Variants of a minibinder against heme oxygenase

Target, heme oxygenase: MLDIKELTKEVHTNAERQEFVKTLMSGFINPKHYAIFLYNQLICYSTVERYAIDNGLFKDTEGLQRAEHIHYDVKTLWPSDNPPLITQSTADYCKHVDSIKEDPQKLYCHIYARHLGDLSGGQMIKRKTPGPNRYYQFKDGQVKEWKNIVRERINGYLNVYQHTIVPETKLVFEYATRLFAEMKEIEPYLDSLIRVLEGKGGSGSTMPEENKAPSNVGQVMTSEYIEKNPLEQ

Starting binder: MSENRKWSAEEFENLIEIFAKAKVPYKLARIALEQVAALSAGGGEELREILEKALREHPDNPDLRRAVREVLKRI

Modelled complex:
């Protein structure tokens, strides 16, 4: 019997071994660094979840949806109206997810890789990361059932569409690896990035608040999500 | 519809100076400048003048200069 976990083990392990994962688990990640990471996760999850909802993929597992919780965590750690940096891997990921928005088999690979991973591994990470950590919080008593449903569904797709499911699932882990590498690459420049992007430091100037992230960086879905789900209200 | 703020031309110039001083690598500078330019209140002509000024003022920063030239192509 095919097992998606075994078939994708190498790329999954490679993602888990990225140096940024050590930073997440350290207990000492800079809260603004973590906010930049979470903002990129927010964009990815918002994009996947919008299309997953359109395809009915959260039936009986609606509590798995993370975007609202990630949004809350981001706004707590990064209260500025100016958004954190959006990385190239995030833009590329969203463009890819846009291209599969009507493909429920491929979309479910993303739920398997992301949402099941959060259910399984998030408990350790949330003990180490700053802020409210709503991203990793799930309703007690439901986690085991939701894991079983996700596993049953991905294995159902795998048994019929192996040539689609395995490559797509590997691709999700490869995008995660890219994001983790990008988070490590910005580390030496964090102070400069925070000053510029957050806009609080030495600027002192108040800016007009008229615009959103440009559509040409693959953020149309994210801007639309943020407008629909404003923080604190 | 977004509630993101607009950047002034002066703030955009200050961003460039911060990145110049920190010697921010090409890829990071390009992505950040593109993001902020898209959020800027200034018209394309004003942003172009600022970016061209940055090229004149930072001859010894090849990463910044490359990032600025790429942003100029897009506006």
């Amino acid at each position: 019997m095919l097992d998606i976990k075994e078939l994708t083990k190498e790329v999954h392990t490679n993602a888990e071994r990225q140096e940024f994962v050590k930073t997440l688990m350290s207990g000492f990640i800079n809260p603004k660094h973590y906010a930049i990471f979470l903002y990129n996760q927010l964009i990815c999850y918002s994009t996947v979840e919008r299309y997953a909802i359109d395809n009915g993929l959260f039936k009986d597992t609606e509590g798995l949806q993370r975007a609202e919780h990630i949004h809350y965590d981001v706004k707590t750690l990064w209260p500025s109206d100016n958004p954190p940096l959006i990385t190239q891997s995030t833009a590329d990921y969203c463009k890819h997810v846009d291209s599969i928005k009507e493909d429920p088999q491929k979309l479910y690979c993303h739920i398997y890789a992301r949402h099941l991973g959060d259910l399984s591994g998030g408990q350790m990470i949330k003990r180490k990361t700053p802020g409210p950590n709503r991203y990793y919080q799930f309703k007690d008593g439901q986690v085991k059932e939701w894991k079983n449903i996700v596993r049953e569904r991905i294995n159902g797709y795998l048994n019929v569409y192996q040539h689609t499911i395995v490559p797509e699932t590997k691709l999700v882990f490869e995008y995660a690896t890219r994001l983790f590498a990008e988070m490590k690459e910005i580390e030496p420049y964090l102070d400069s990035l925070i000053r510029v992007l957050e806009g609080k430091g030495g600027s002192g100037s108040t800016m007009p608040e008229e615009n959103k992230a440009p559509s040409n960086v693959g953020q149309v879905m994210t801007s639309e999500y943020i407008e629909k789900n404003p923080l604190e209200q | 519809m977004s509630e993101n703020r607009k950047w002034s031309a002066e703030e955009f110039e200050n961003l460039i100076e911060i990145f110049a001083k920190a010697k921010v690598p090409y890829k990071l500078a390009r992505i950040a400048l593109e993001q902020v330019a898209a959020l800027s209140a200034g018209g394309g002509e004003e942003l172009r003048e600022i970016l061209e000024k940055a090229l004149r003022e930072h001859p010894d920063n090849p990463d910044l200069r490359r990032a600025v030239r790429e942003v100029l192509k897009r506006i």

Every structure and outcome here reflects a computer model's view of the interface, not a laboratory measurement.

Q: The starting binder is our template, the design to beat. What happens with Ser2→Glu in its opening loop and Glu11→Gln in its first helix?

A: Predicted affinity is about the same, so the template stays. Neither original residue has a steady contact with the target. Glu2 finds none either, and Gln11 only grazes the target's Gly204. As the binder shifts, its Arg5 loses a hydrogen bond to the target's Asn82, while its Gln35 gains one to the backbone of Pro83.

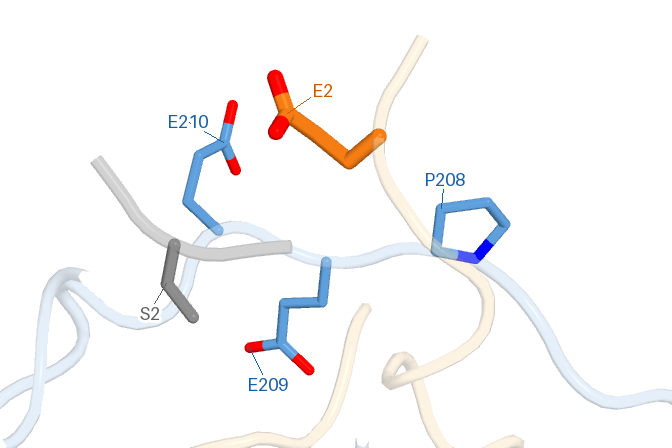
Ser2→Glu near the target's Pro208, Glu209 and Glu210, with the old binder overlaid on the new pose, the old side chain gray, the new one orange and target residues blue. Dashes in these pictures mark polar contacts in a single prediction; the discussion ignores those that don't recur across predictions.

Q: What about Ala22→Val in the first helix, with Val24→Ala in the following loop?

A: The predicted effect is negative, and both mutations are dropped. In the template, both residues lightly touch the target's Tyr189, and Ala22 also brushes Ser192. The model cannot place the variant reliably, so its contacts offer no explanation.

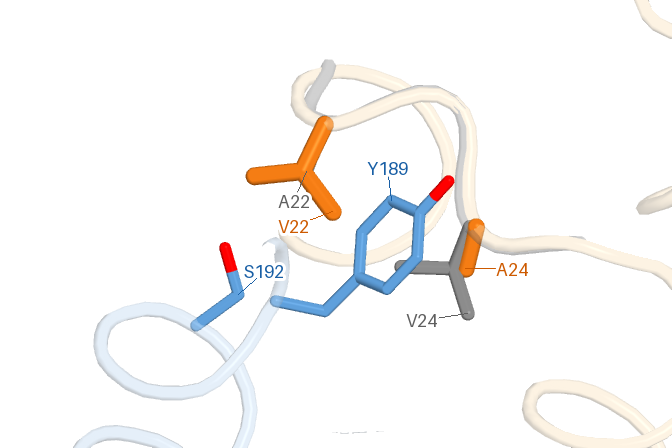
Ala22→Val and Val24→Ala, overlaid on the earlier pose beside the target's Tyr189 and Ser192.

Q: How does Asn4→Tyr, in the opening loop, fare?

A: By the model, it is about as likely to bind as the template, which stays. Asn4 rests against the target's Lys212, whereas Tyr4 only skims Asp81. The binder shifts, and its Arg5 loses both its hydrogen bond and its packing with the target's Asn82, which suggests that those contacts are dispensable.

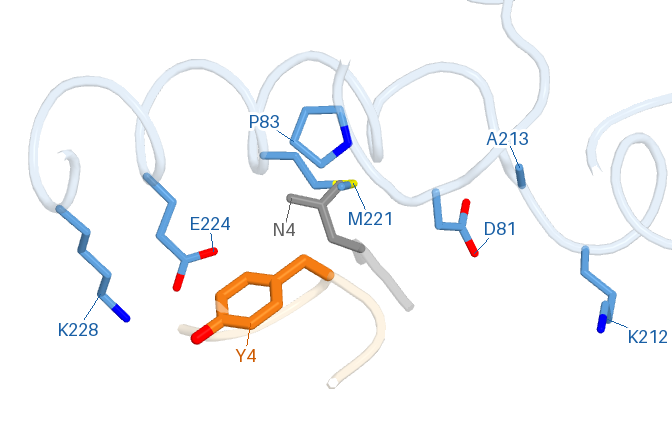
Asn4→Tyr among target residues including Asp81, Pro83 and Lys212.

Q: Suppose the first helix takes Glu11→Phe. What then?

A: This variant is expected to be a weaker binder and is set aside. Glu11 has no steady partner on the target, and with Phe11 the binder's placement becomes uncertain. An oily ring may be unwelcome at an exposed position, but the contacts do not settle the cause.

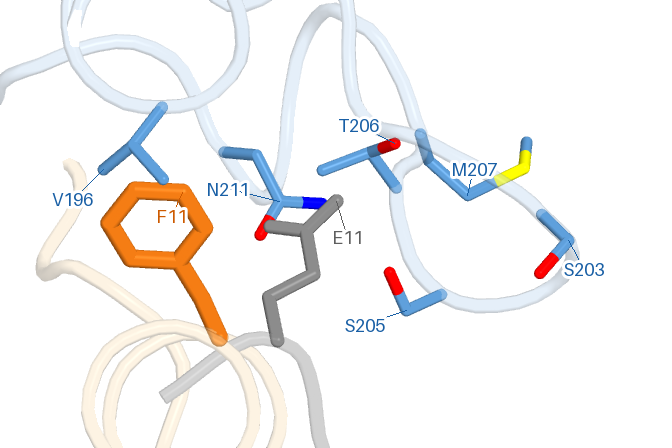
Glu11→Phe with the target's Val196, Ser203 and Met207.

Q: What does Ser2→Met do in the opening loop?

A: The predicted effect is roughly neutral, leaving the template unchanged. Where Ser2 has no lasting contact, Met2 brushes the target's Asp81 and Met207. In the shifted pose, binder Gln35 gains a hydrogen bond to the backbone of target Pro83, while binder Arg5 loses its bond to Asn82 and binder Trp7 its packing against Val196.

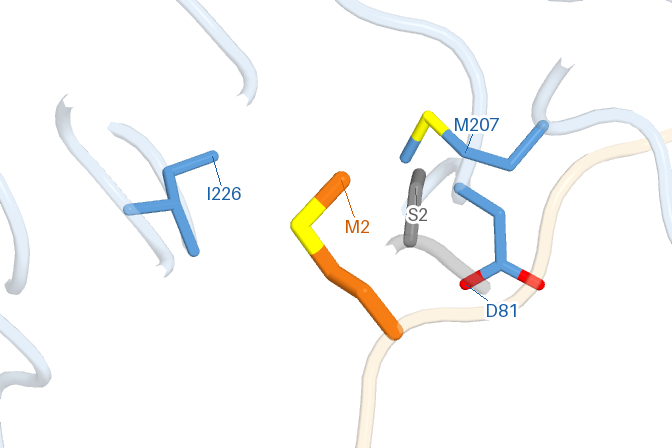
Ser2→Met near the target's Asp81, Met207 and Ile226, with the old binder overlaid on the new pose.

Q: What comes of Asn14→Glu and Ala22→Glu, both in the first helix?

A: Predicted affinity is higher, and this variant becomes the template. Asn14 has no steady contact, but the negatively charged Glu14 forms a salt bridge with the target's positive Arg195. Glu22 hydrogen-bonds to the target's Ser192, which alanine's methyl group can only brush. The pose shifts, and binder Arg5 loses its hydrogen bond to Asn82. Both new contacts plausibly help, though their shares cannot be separated here.

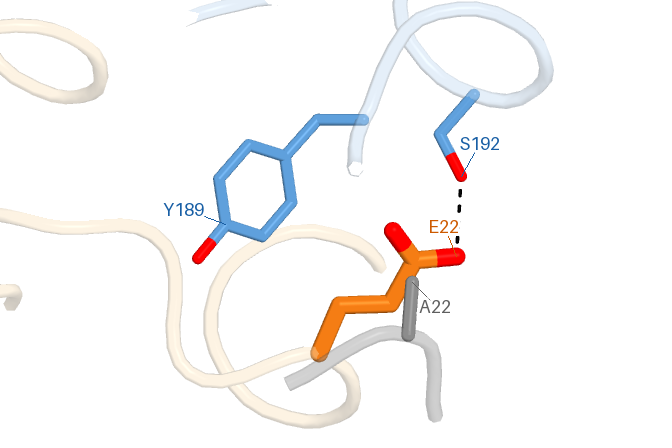
Ala22→Glu beside the target's Tyr189 and Ser192.

Q: In the second helix, what is the effect of Ile31→Leu with Gln35→Ile?

A: The variant is far less likely to bind, by the model, and is discarded. In the template, Ile31 lies against the target's Leu85 and Gln88, while Gln35 touches Leu85 and hydrogen-bonds to the backbone of Pro84 and Ile86. No dependable pose emerges for the variant. An isoleucine side chain cannot make glutamine's hydrogen bonds, a likely cost, although the altered shape at position 31 may also matter.

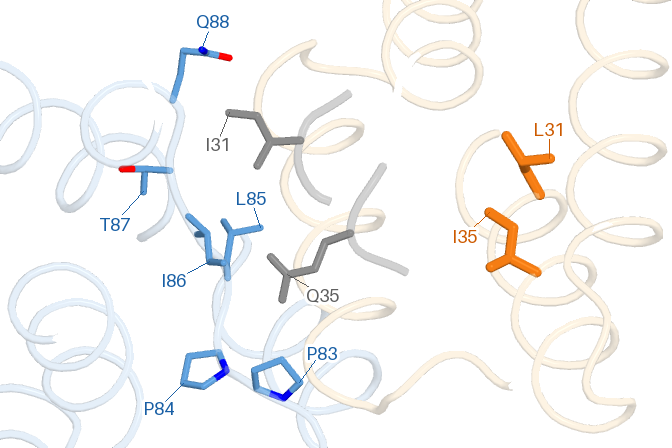
Ile31→Leu and Gln35→Ile, overlaid on the earlier pose along the target's Pro83 to Gln88.

Q: And Asn4→Arg in the opening loop, with Pro25→Phe between the helices?

A: Predicted affinity is much lower, so neither is kept. In the current template, Asn4 only grazes the target's Glu227, while Pro25 sits against Tyr189. The variant cannot be placed with confidence. Because position 4 tolerates tyrosine, suspicion falls on the loss of proline, which may shape the loop, but neither mutation is tested alone.

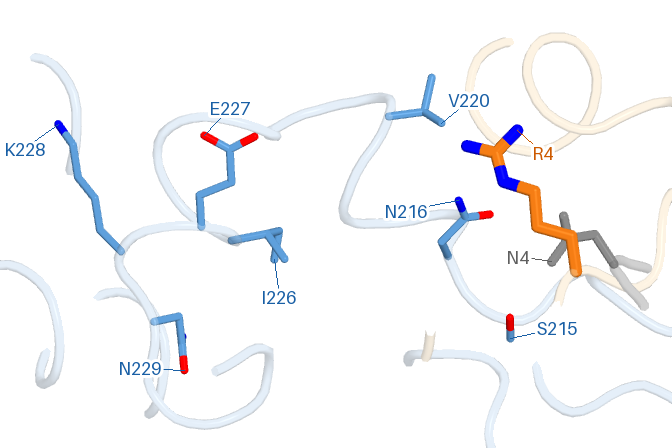
Asn4→Arg near the target's Ile226, Glu227 and Lys228.

Q: What if one aromatic residue replaces another in the opening loop, Trp7→Tyr?

A: The predicted effect is large and positive, and Tyr7 joins Glu14 and Glu22 in the template. Trp7 lies against the target's Asn82, Val196 and Leu197. Tyr7 keeps the packing with Asn82 and Leu197 and adds a hydrogen bond to the backbone of Leu197. A smaller ring with a hydroxyl group seems to suit this partly polar spot, even though the pose shifts and binder Leu28 loses its packing against the target's Leu193.

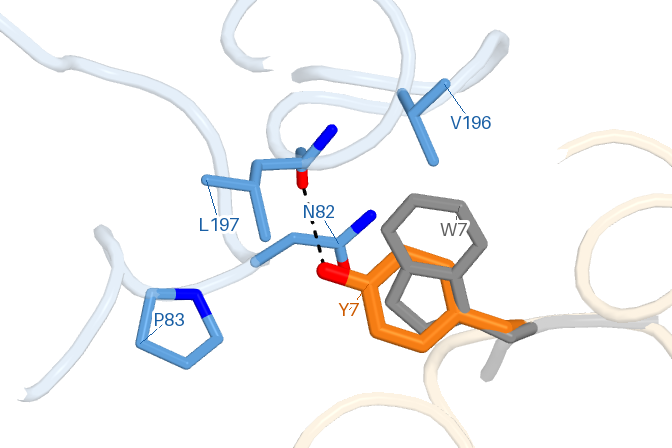
Trp7→Tyr with the target's Asn82, Val196 and Leu197, the old binder overlaid on the new pose.

Q: In the same loop, how do Lys6→Glu and Tyr7→Arg fare together?

A: A weaker binder is expected, and the template stands. Lys6 lightly touches the target's Asp81 and Asn82, whereas Glu6 has no steady contact. Arg7 still lies against Asn82 and hydrogen-bonds to the backbone of Val196 and Leu197, but lacks tyrosine's packing with Leu197. Hydrogen bonds may not make up for the ring, or placing a negative charge near Asp81 may be costly.

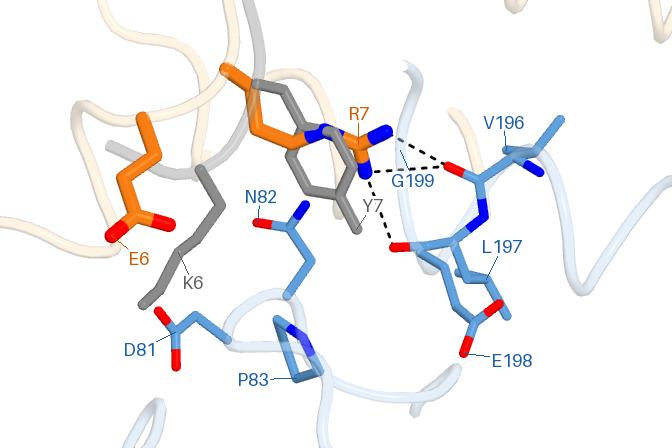
Lys6→Glu and Tyr7→Arg with the target's Asp81, Asn82, Val196 and Leu197.

Q: What follows from Leu28→Ala in the second helix?

A: Predicted affinity is far lower, so leucine stays. Leu28 nestles against the target's Ile186 and Tyr189, while the short Ala28 reaches only Tyr189. Binder Ile18 settles against Ser192 as the pose shifts, but this apparently cannot replace the lost hydrophobic packing.

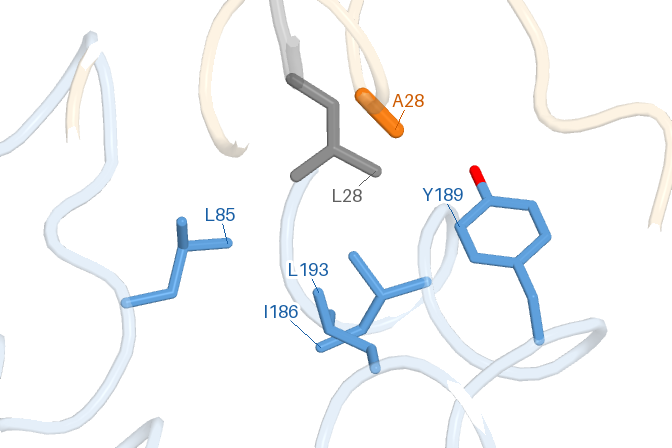
Leu28→Ala facing the target's Leu85, Ile186, Tyr189 and Leu193.

Q: Back in the opening loop, what about Tyr7→Ile?

A: The model finds this variant less likely to bind, and tyrosine is retained. Ile7 only skims the target's Asn82, Val196 and Leu197, giving up both close packing and the backbone hydrogen bond. Binder Glu22 and Leu28 gain packing against Tyr189 and Leu193, respectively, without making up the difference. Hydrophobic character alone seems insufficient at position 7.

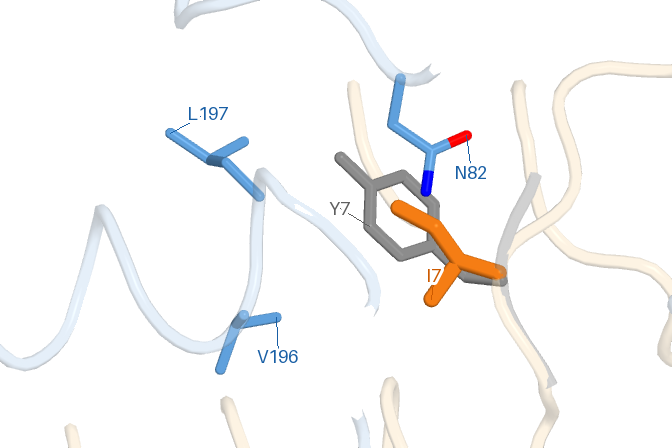
Tyr7→Ile near the target's Asn82, Val196 and Leu197, with the old binder overlaid on the new pose.

Q: How does the second helix respond to Ile31→Ala with Val36→Glu?

A: The predicted effect is strongly negative, and the pair is dropped. Ile31 presses against the target's Leu85, but Ala31 merely brushes Leu85 and Ile86. Position 36 trades a light touch on Leu197 for one on Val196. Lost packing and a charge beside hydrophobic residues are both plausible causes.

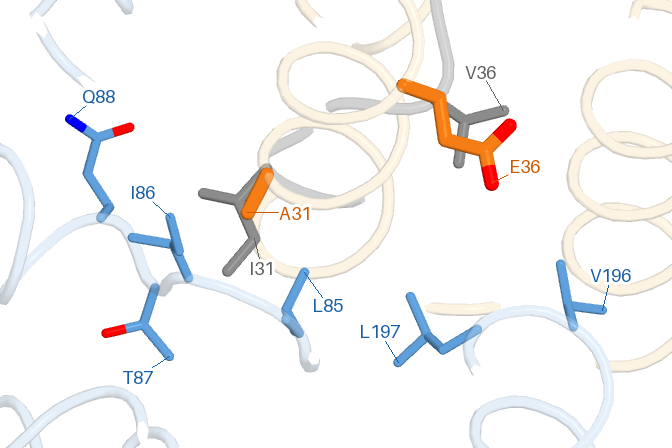
Ile31→Ala and Val36→Glu with the target's Leu85, Ile86, Val196 and Leu197.

Q: What does Glu22→Asp do in the first helix?

A: Predicted affinity is lower, so glutamate remains. Both acids hydrogen-bond to the target's Ser192, and binder Ile18 and Leu28 even gain packing in the shifted pose, so the contacts do not explain the result. Perhaps the longer glutamate makes the bond with better geometry.

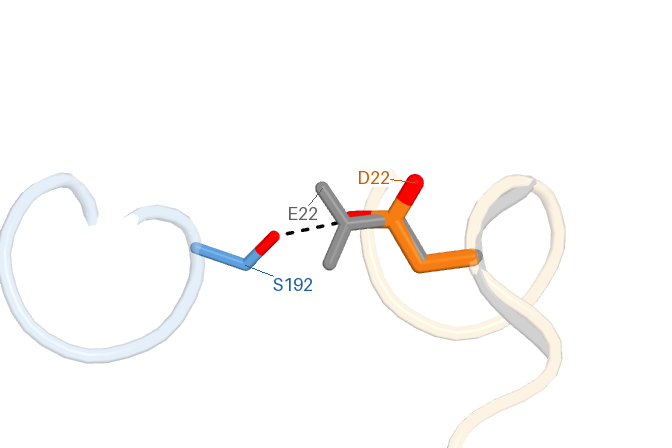
Glu22→Asp beside the target's Ser192, with the old binder overlaid on the new pose.

Q: And Val36→Ala by itself, in the second helix?

A: This is expected to be a much weaker binder and is not kept. Val36 only grazes the target's Leu197, and Ala36 has no steady contact, while binder Glu14, Ile18 and Leu28 gain packing as the pose shifts. Those changes hardly account for so large an effect. Valine may instead support the binder's own fold.

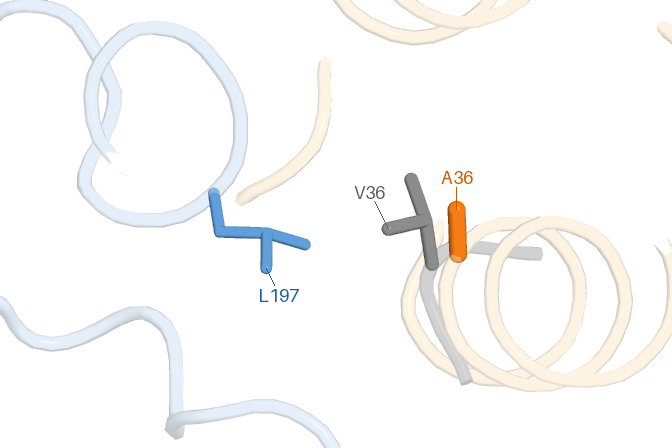
Val36→Ala near the target's Leu197.

Q: What happens with Glu3→Ser and Tyr7→Val in the opening loop?

A: Binding is far less likely, by the model, and the template holds. Ser3 brushes the target's Asp81, where Glu3 has no steady contact. Val7 just reaches Val196, losing tyrosine's contacts with Asn82 and Leu197. The shifted binder gains some packing elsewhere, but its Glu22 loses the hydrogen bond to Ser192. The result echoes Tyr7→Ile, though Ser3 may contribute.

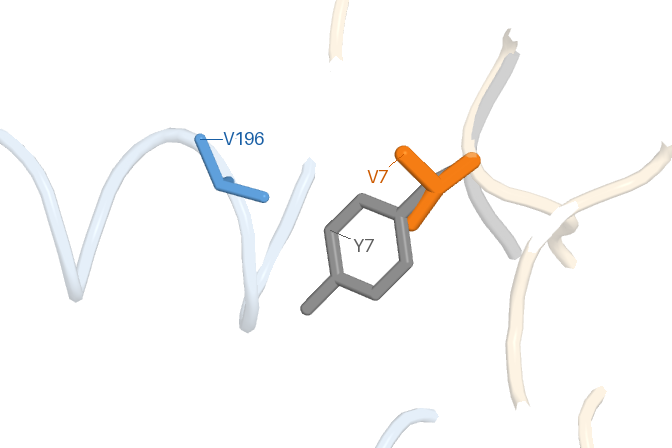
Tyr7→Val near the target's Val196, with the old binder overlaid on the new pose.

The best design overall carries Trp7→Tyr, Asn14→Glu and Ala22→Glu, and its predicted affinity is far higher than that of the starting binder. Its sequence is: MSENRKYSAEEFEELIEIFAKEKVPYKLARIALEQVAALSAGGGEELREILEKALREHPDNPDLRRAVREVLKRI

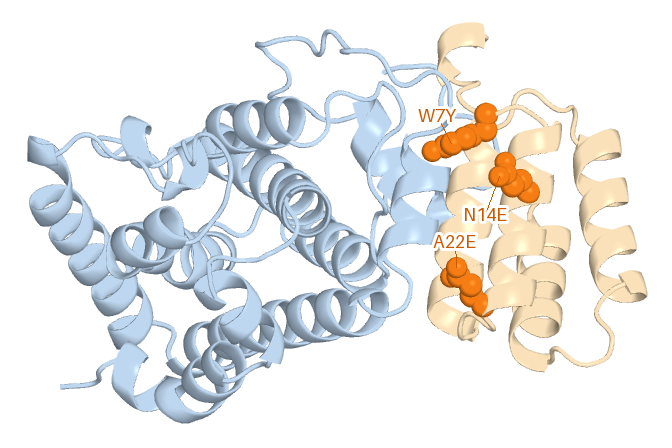
The whole final complex, with the target pale blue, the binder pale orange and the side chains that differ from the start shown as orange spheres.

So what does this target want from a binder? The predictions favor a hydrophobic face with well-placed polar partners. In the confidently modelled final interface, the binder's Leu15, Phe19, Val24, Pro25 and Leu28 cover the target's Ile186, Tyr189, Leu193 and Val196. The binder's Ile31 and Leu39 rest on the target's Leu85 and Pro83, while its Gln35 hydrogen-bonds to that loop's backbone and its Arg30 to Gln88.

Among the residues tried, the predictions favor tyrosine at binder position 7, combining ring packing with a backbone hydrogen bond. They also favor the glutamate pair at 14 and 22, facing the target's Arg195 and Ser192, with glutamate preferred over aspartate at 22. They disfavor shrinking the binder's Leu28 or Val36, putting a branched aliphatic residue at 7, or putting phenylalanine at 11. The binder's Val24, Pro25, Ile31 and Gln35 also seem best preserved, though that evidence comes from paired mutations, and the changes tried at positions 2 and 4 bring no predicted gain.